# Redesigning a minibinder against a Flavobacterium oxidoreductase

The target is an LLM class flavin-dependent oxidoreductase from Flavobacterium sp.

Target sequence: MVNVENARLYTLPKEKPLLFCAAVSLETARWAGEWADGLLTTHKPHHELEKLVQAFRSNGGAGKPIHLKVQLSYSRAKEEAEAGAYDQWRSNIFQGSVLGELPTVAHFDAAAQLVKPADMEEHVRISSSLVQHKNWIEQDLSLGIDRVILHNVNRNQKEFIEDFGAEVLPNLRFLNGNLLAIR

Starting binder sequence: GRMRIRFYRNEDNNDITVEGRDPNGIVLVADAPDVEEALELILLLLRRMGLTPDRDMLAVLFDDADFEFLELDFDDDDGDDVSLTVVRRR

Computed backbone of the complex, before any changes:
Amino acid sequence: MVNVENARLYTLPKEKPLLFCAAVSLETARWAGEWADGLLTTHKPHHELEKLVQAFRSNGGAGKPIHLKVQLSYSRAKEEAEAGAYDQWRSNIFQGSVLGELPTVAHFDAAAQLVKPADMEEHVRISSSLVQHKNWIEQDLSLGIDRVILHNVNRNQKEFIEDFGAEVLPNLRFLNGNLLAIR
Amino acid sequence: GRMRIRFYRNEDNNDITVEGRDPNGIVLVADAPDVEEALELILLLLRRMGLTPDRDMLAVLFDDADFEFLELDFDDDDGDDVSLTVVRRR
Repeated sequence: MVNVENARLYTLPKEKPLLFCAAVSLETARWAGEWADGLLTTHKPHHELEKLVQAFRSNGGAGKPIHLKVQLSYSRAKEEAEAGAYDQWRSNIFQGSVLGELPTVAHFDAAAQLVKPADMEEHVRISSSLVQHKNWIEQDLSLGIDRVILHNVNRNQKEFIEDFGAEVLPNLRFLNGNLLAIR
Repeated sequence: GRMRIRFYRNEDNNDITVEGRDPNGIVLVADAPDVEEALELILLLLRRMGLTPDRDMLAVLFDDADFEFLELDFDDDDGDDVSLTVVRRR
């Protein structure tokens, strides 16, 4: 068995690494424009995302990369897309990355009861329609976002990769006006 | 353009996260509950990128359970030029 340390520049480079700021509020995104090399944010309604991107760009972030993390639930069956999103969202709340400061089971239970199915629609793009997912991604890309990270929270990952790879990614329209071009 | 497949173990559970980045900056991220499903997802991503690697060769990478992440980088323009990066957990 061969253990190989990363030979592809995972040692410290001579150049300063890029520092991205994670921001989900207008105030934080605007502040990030003053110092960050790029912005990382999460999906939200198009109008709200547009405001956040503009806040970053108007305060020093113009021309800097923006990465968008999207949580989605896709399944070929609508009921499975909905059910998988709910189960995975509840599980993510309990994994401790957000709740690492809740030291007891009672704190987990209380936090879990604050998460309702309707709240999920604001955090997860739920659809069995590839056209709907394509349209959401195209809206994101129209803002000049440089990287869109699509995380399927459902367990049917083969369907996700097969169907997005065959029907979504090849058909994305990149609009010229925002450095997007039809490819 | 450059394409990338990354996979790594989640520190807090048994899931293996598999990432596939296309040349246009779109990244697909999928969590697999075990090694068998992760391997199937990686093979599916590689197949859609035009590669047909040996399943048994890739399975050997998962036998080294101490990896922090594994990364395959390649160019979709001309090639079979693939580089493999392995980062071991300390």

All structures and outcomes here are computed predictions, and none has been confirmed by experiment.

1. Will the target be bound less tightly after the binder replacements D22E, E40R and D64Y? No, it is predicted to be held about as tightly, so the starting design remains the running best. Glu22 rests against the target's Leu169, which the shorter Asp22 only grazes, but Arg40 gives up Glu40's contact with the target's Lys158. The pose shifts, and the binder's Leu28 and Leu41 lose some packing. Position 64 makes no lasting contact either way. Gains and losses may cancel.

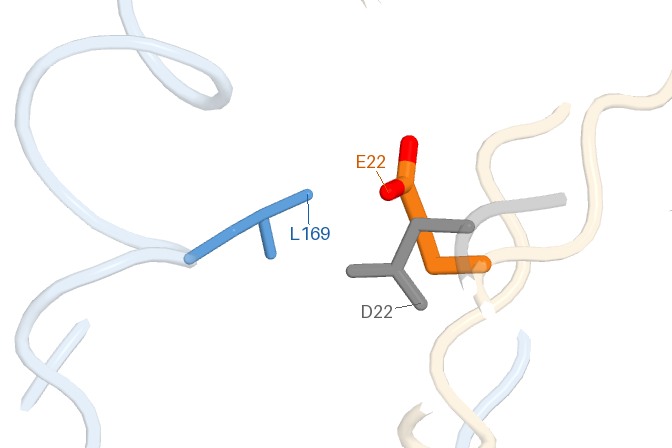
D22E is shown beside the target's Leu169, with the old side chain gray, the new one orange and the target blue. Dashes in these pictures mark polar contacts in a single prediction; the discussion ignores those that don't recur across predictions.

2. Do R21I and R48K compromise recognition of the target? No, predicted recognition is essentially unaffected, and neither is kept. Ile21 removes a positive charge from beside the target's Arg147, but also loses Arg21's packing there, and in the shifted pose the binder's Arg4 approaches instead. One repulsion may simply replace another. Position 48 trades the target's Gly165 and Ala166 for Glu162.

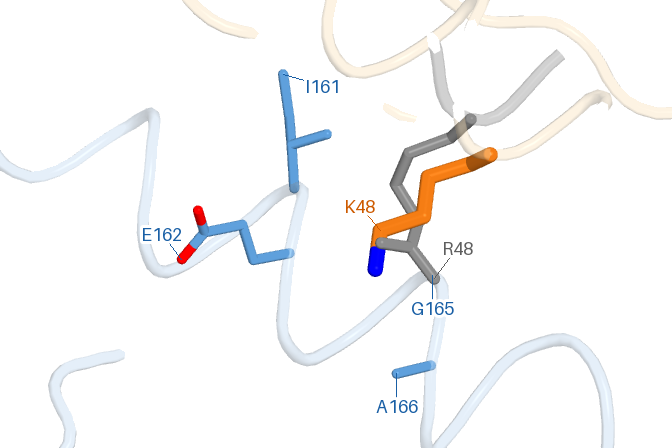
R48K is shown with the target's Ile161, Glu162, Gly165 and Ala166.

3. If a variant with A30Y and D64S were made, would it lose grip on the target? Yes, its predicted grip loosens greatly, and it is set aside. In the running best, Ala30 sits on the binder's third strand against the target's Gln157, while Asp64 has no steady partner. The variant cannot be placed reliably, so it is only an inference that tyrosine is too bulky for the space alanine occupies.

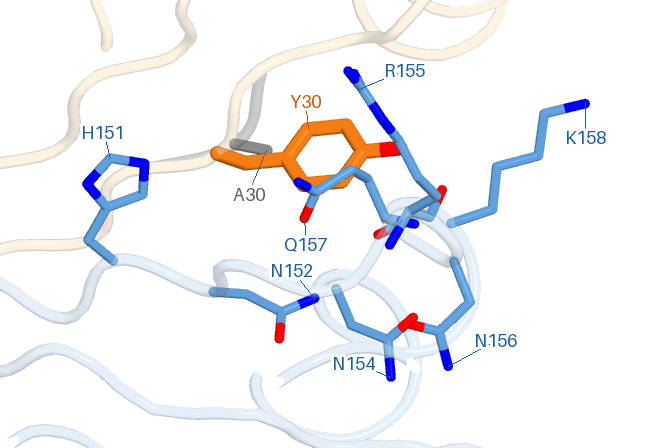
A30Y is laid onto the earlier pose, near target residues including His151, Asn152 and Gln157.

4. Does the pair V27H and E37A favour or disfavour binding? It strongly disfavours predicted binding and is dropped. The binder's Val27 pairs with a target strand through backbone hydrogen bonds to Val148 and Leu150, and its side chain lies against Arg147 and Ile149. Glu37, on the binder's first helix, only brushes the target's Arg155. No dependable pose emerges for the variant. Valine suits strands well, so its loss is the likelier cause, though the replacements are not tested apart.

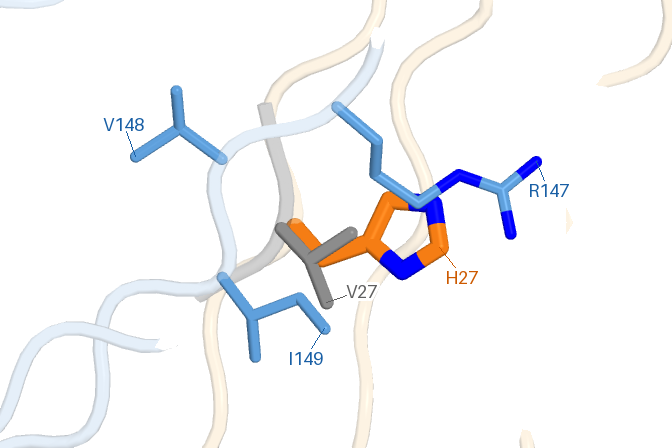
V27H is shown with the target's Arg147, Val148 and Ile149.

5. Would you agree that a variant with L28F and L41H binds better than the running best? Disagree; it is predicted to bind far worse and is discarded. The binder's Leu28 nestles among the target's hydrophobic Leu150, Phe160, Phe164 and Leu169. Leu41, on the first helix, meets the target's Gln157, Lys158 and Ile161. Rigid rings may fit these sites less well than leucine, but the variant's placement is too uncertain to tell.

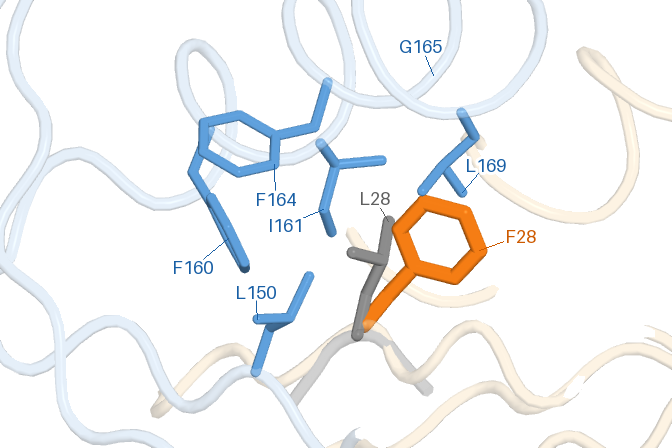
L28F is overlaid on the earlier pose, among target residues including Leu150, Phe160, Phe164 and Leu169.

6. Do L28F and F69Q make this binder stickier to the target? No, it is modelled as much less sticky, and the running best stands. Phe28 still touches the target's Phe160, Phe164 and Leu169 but loses Leu150, while the binder's Ile26 loses the target's Val148. This suggests that shape matters here as well as hydrophobicity. Position 69, on the binder's fourth strand, has no stable target contact, although losing its phenylalanine could disturb the binder's own fold.

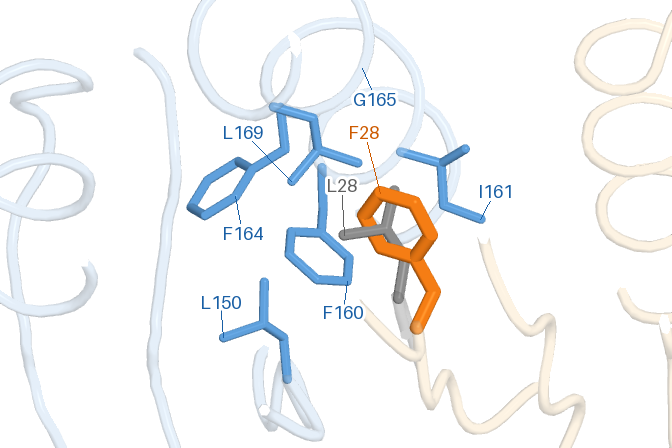
L28F is shown with the target's Leu150, Phe160, Ile161, Phe164, Gly165 and Leu169.

7. Will the target be held less tightly after L41V and V86Y? Yes, predicted binding is weaker, so both are left behind. Where Leu41 spans the target's Gln157, Lys158 and Ile161, the shorter Val41 reaches only Ile161. The binder's Leu28 also parts from the target's Phe164, and its Glu40 from the target's Lys158. Position 86, on the fifth strand, merely exchanges a faint touch on the target's Val4 for one on Asn6. Lost reach at position 41 is the more plausible explanation.

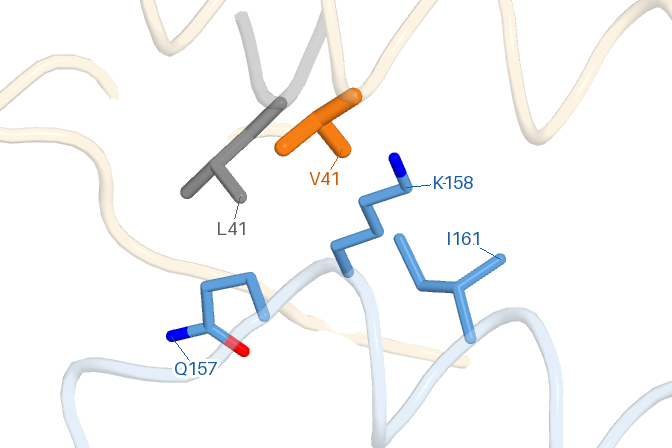
L41V is shown with the target's Gln157, Lys158 and Ile161.

8. Is recognition of the target compromised by E37K and L45F? No, it is computed to be about the same, and the running best is unchanged. On the first helix, Phe45 leans on the target's Ile161 as Leu45 does, while Lys37 loses Glu37's marginal contact with the target's Arg155. The pose moves, and the binder's Glu40 and Leu41 let go of the target's Lys158. A larger hydrophobic side chain seems tolerated at position 45, with no evident benefit.

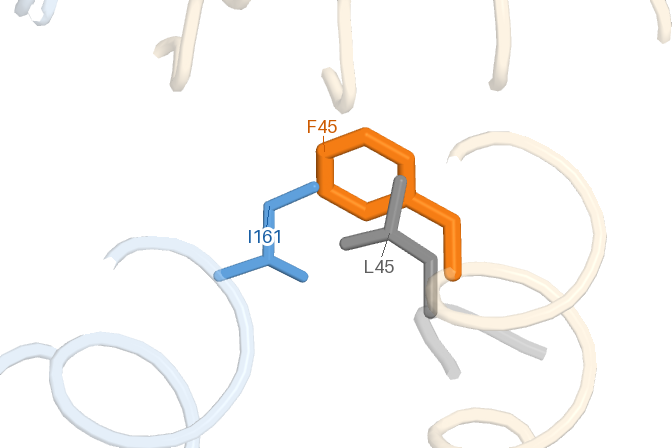
L45F is shown beside the target's Ile161.

9. Would a variant carrying R2H and L45K lose grip on the target? Yes, its grip is expected to loosen, and it is not kept. Position 2, on the first strand, has no persistent target contact before or after, and Lys45 retains leucine's contact with the target's Ile161. The contacts therefore do not explain the loss. One possibility is that a charged group is costly beside this hydrophobic residue.

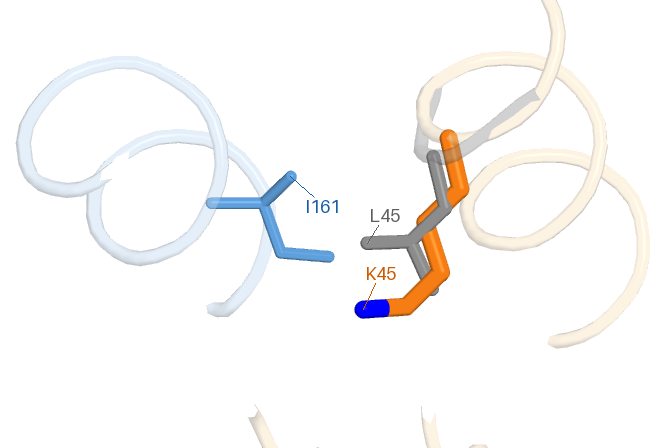
L45K is shown beside the target's Ile161.

10. Do L28N, V29E and L45V together favour or disfavour binding? They heavily disfavour it in the prediction, and all are dropped. In the running best, Leu28 fills the target's hydrophobic patch and Leu45 touches its Ile161. The binder's Val29 lies against the target's His151 and forms backbone hydrogen bonds with Leu150 and Asn152. The variant has no trustworthy pose. Polar side chains at positions 28 and 29 could undermine both packing and strand pairing, but no single replacement can be blamed.

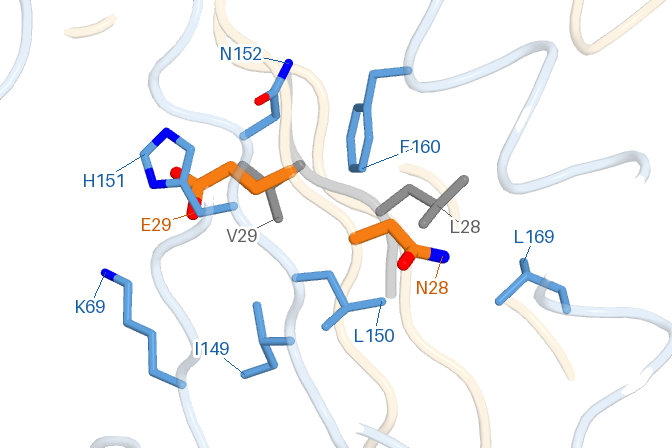
V29E and L28N are laid onto the earlier pose, with target residues including Leu150, His151, Asn152 and Phe160.

11. Would you agree that G25N with R48V gives a better binder than the running best? Agree; it is predicted to bind better and becomes the running best. Gly25, on the third strand, offers only a backbone hydrogen bond to the target's Val148. Asn25 keeps that bond, lies against the target's Arg147, and hydrogen bonds to both Arg147 and the backbone of Asp146. In the shifted pose, Val48 keeps the target's Gly165 but loses Ala166. The added hydrogen bonds may explain the gain, though Val48 could contribute.

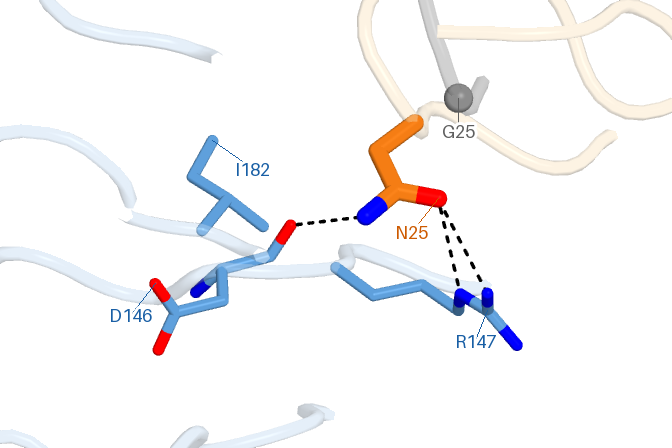
G25N is shown with the target's Asp146, Arg147 and Ile182.

12. Does adding R21M, L44A and G79P make the binder stickier? Yes, it is modelled as stickier, and all three are carried forward. On the second strand, neutral Met21 settles against the target's Arg147, where Arg21 presents a like charge. Ala44 keeps the target's Ile161 but gives up Leu44's contacts with Lys158 and Glu162, and loop position 79 stays without a steady partner. Reduced repulsion may help, but the contacts are ambiguous: the binder's Arg4 now nears the target's Arg147, and Asn25 loses its bond to the target's Asp146.

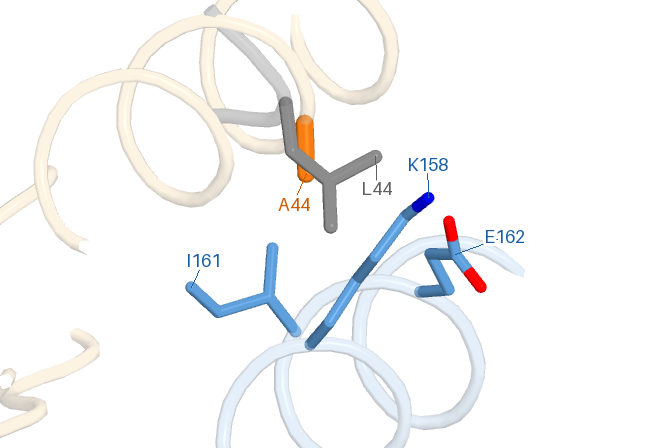
L44A is shown with the target's Lys158, Ile161 and Glu162.

13. Will the target be bound less tightly after L28K, L41V and V48S? Yes, far less tightly in the prediction, so the running best stays. Lys28 gains a hydrogen bond to the backbone of the target's Ile161 but loses Leu28's contacts with Leu150 and Phe164. The smaller Val41 and Ser48 only skim the target helix that Leu41 and Val48 press against. A charge in the hydrophobic patch and thinner helix packing probably both hurt.

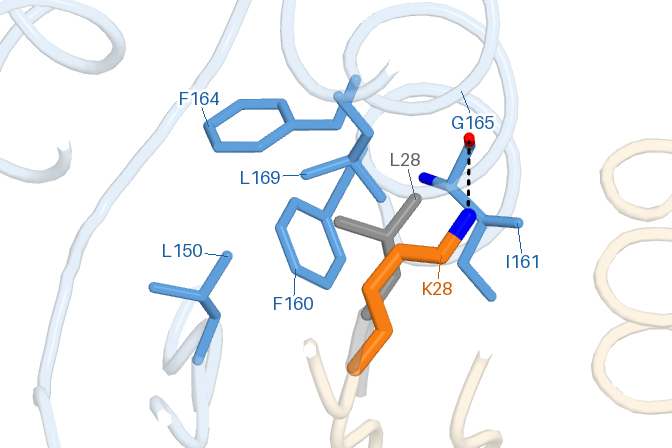
L28K is shown among target residues including Leu150, Phe160, Ile161 and Phe164.

14. Do N25M and V29L compromise recognition of the target? Yes, predicted recognition suffers badly, and neither is retained. Met25 touches the target's Leu141 and Asp146 but forfeits Asn25's hydrogen bond and packing with Arg147. Leu29 keeps the target's His151 and adds Ile149, and both positions preserve their backbone pairing. The lost Arg147 interaction may matter, as may leucine's weaker preference for strands, but this round cannot separate them.

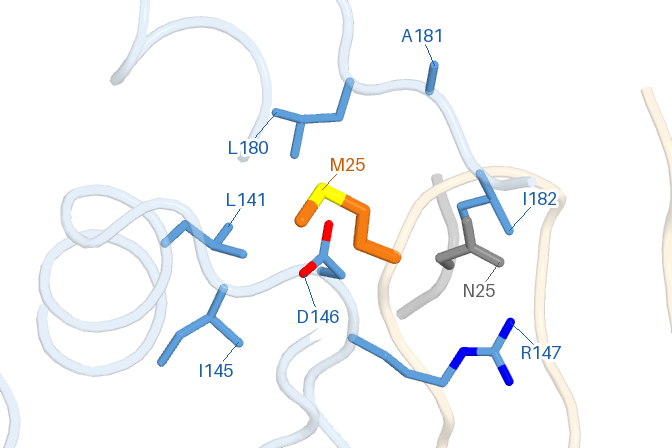
N25M is shown with target residues including Leu141, Asp146 and Arg147.

15. If E11P, P33Q and L45N were introduced, would the binder lose grip? No, its predicted grip tightens, and this variant becomes the running best. In a loop, Gln33 reaches the target's Arg155, where Pro33 has no steady contact, and the binder's Asp22 now rests on the target's Leu169. Asn45 maintains leucine's contact with the target's Ile161, suggesting that a neutral polar residue is acceptable there. Loop position 11 does not engage the target either way. The new contacts may account for the gain, though no replacement is isolated.

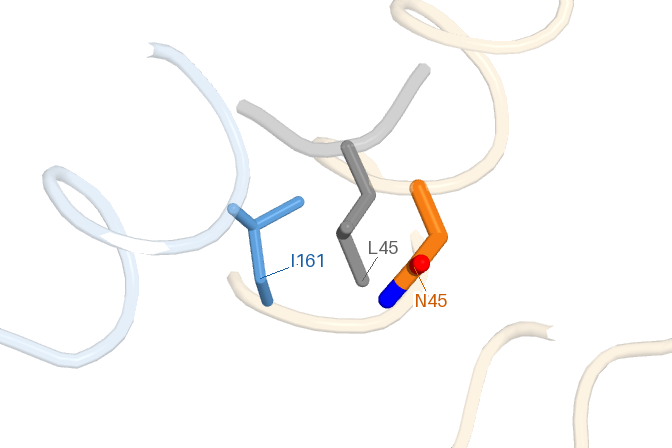
L45N is shown beside the target's Ile161.

The best design overall comes from round 15 and carries E11P, R21M, G25N, P33Q, L44A, L45N, R48V and G79P. It is predicted to bind far better than the starting design, and its interface is modelled with confidence.

Final binder sequence: GRMRIRFYRNPDNNDITVEGMDPNNIVLVADAQDVEEALELILANLRVMGLTPDRDMLAVLFDDADFEFLELDFDDDDPDDVSLTVVRRR

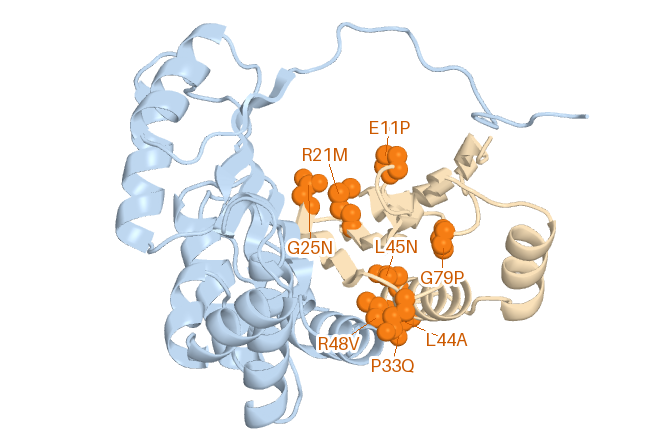
The whole final complex is shown with the target pale blue, the binder pale orange and the side chains that differ from the start as orange spheres.

For this target, the predictions favour a binder strand whose positions 25, 27 and 29 pair with the backbone of the target's Val148, Leu150 and Asn152. Along it, Ile26 and Leu28 supply aliphatic side chains for the hydrophobic patch around the target's Leu150 and Leu169. The favoured strand also has valines at 27 and 29, a small Ala30, and hydrogen bonds from Asn25 and Asp31 to the target's Arg147 and His151, respectively.

Beside that strand, the predictions favour a helix covering the target's Ile161, with leucine's reach at binder position 41. Alanine suffices at 44 and valine at 48, while 45 accepts uncharged leucine, phenylalanine or asparagine. Neutral Met21 near the target's Arg147 and Gln33 near its Arg155 both accompany gains.

Since every round combines replacements, the warnings for single positions are inferences. The predictions argue against aromatic, polar or charged residues at binder position 28, methionine at 25, histidine at 27, glutamate or leucine at 29, tyrosine at 30, valine or histidine at 41, and lysine at 45.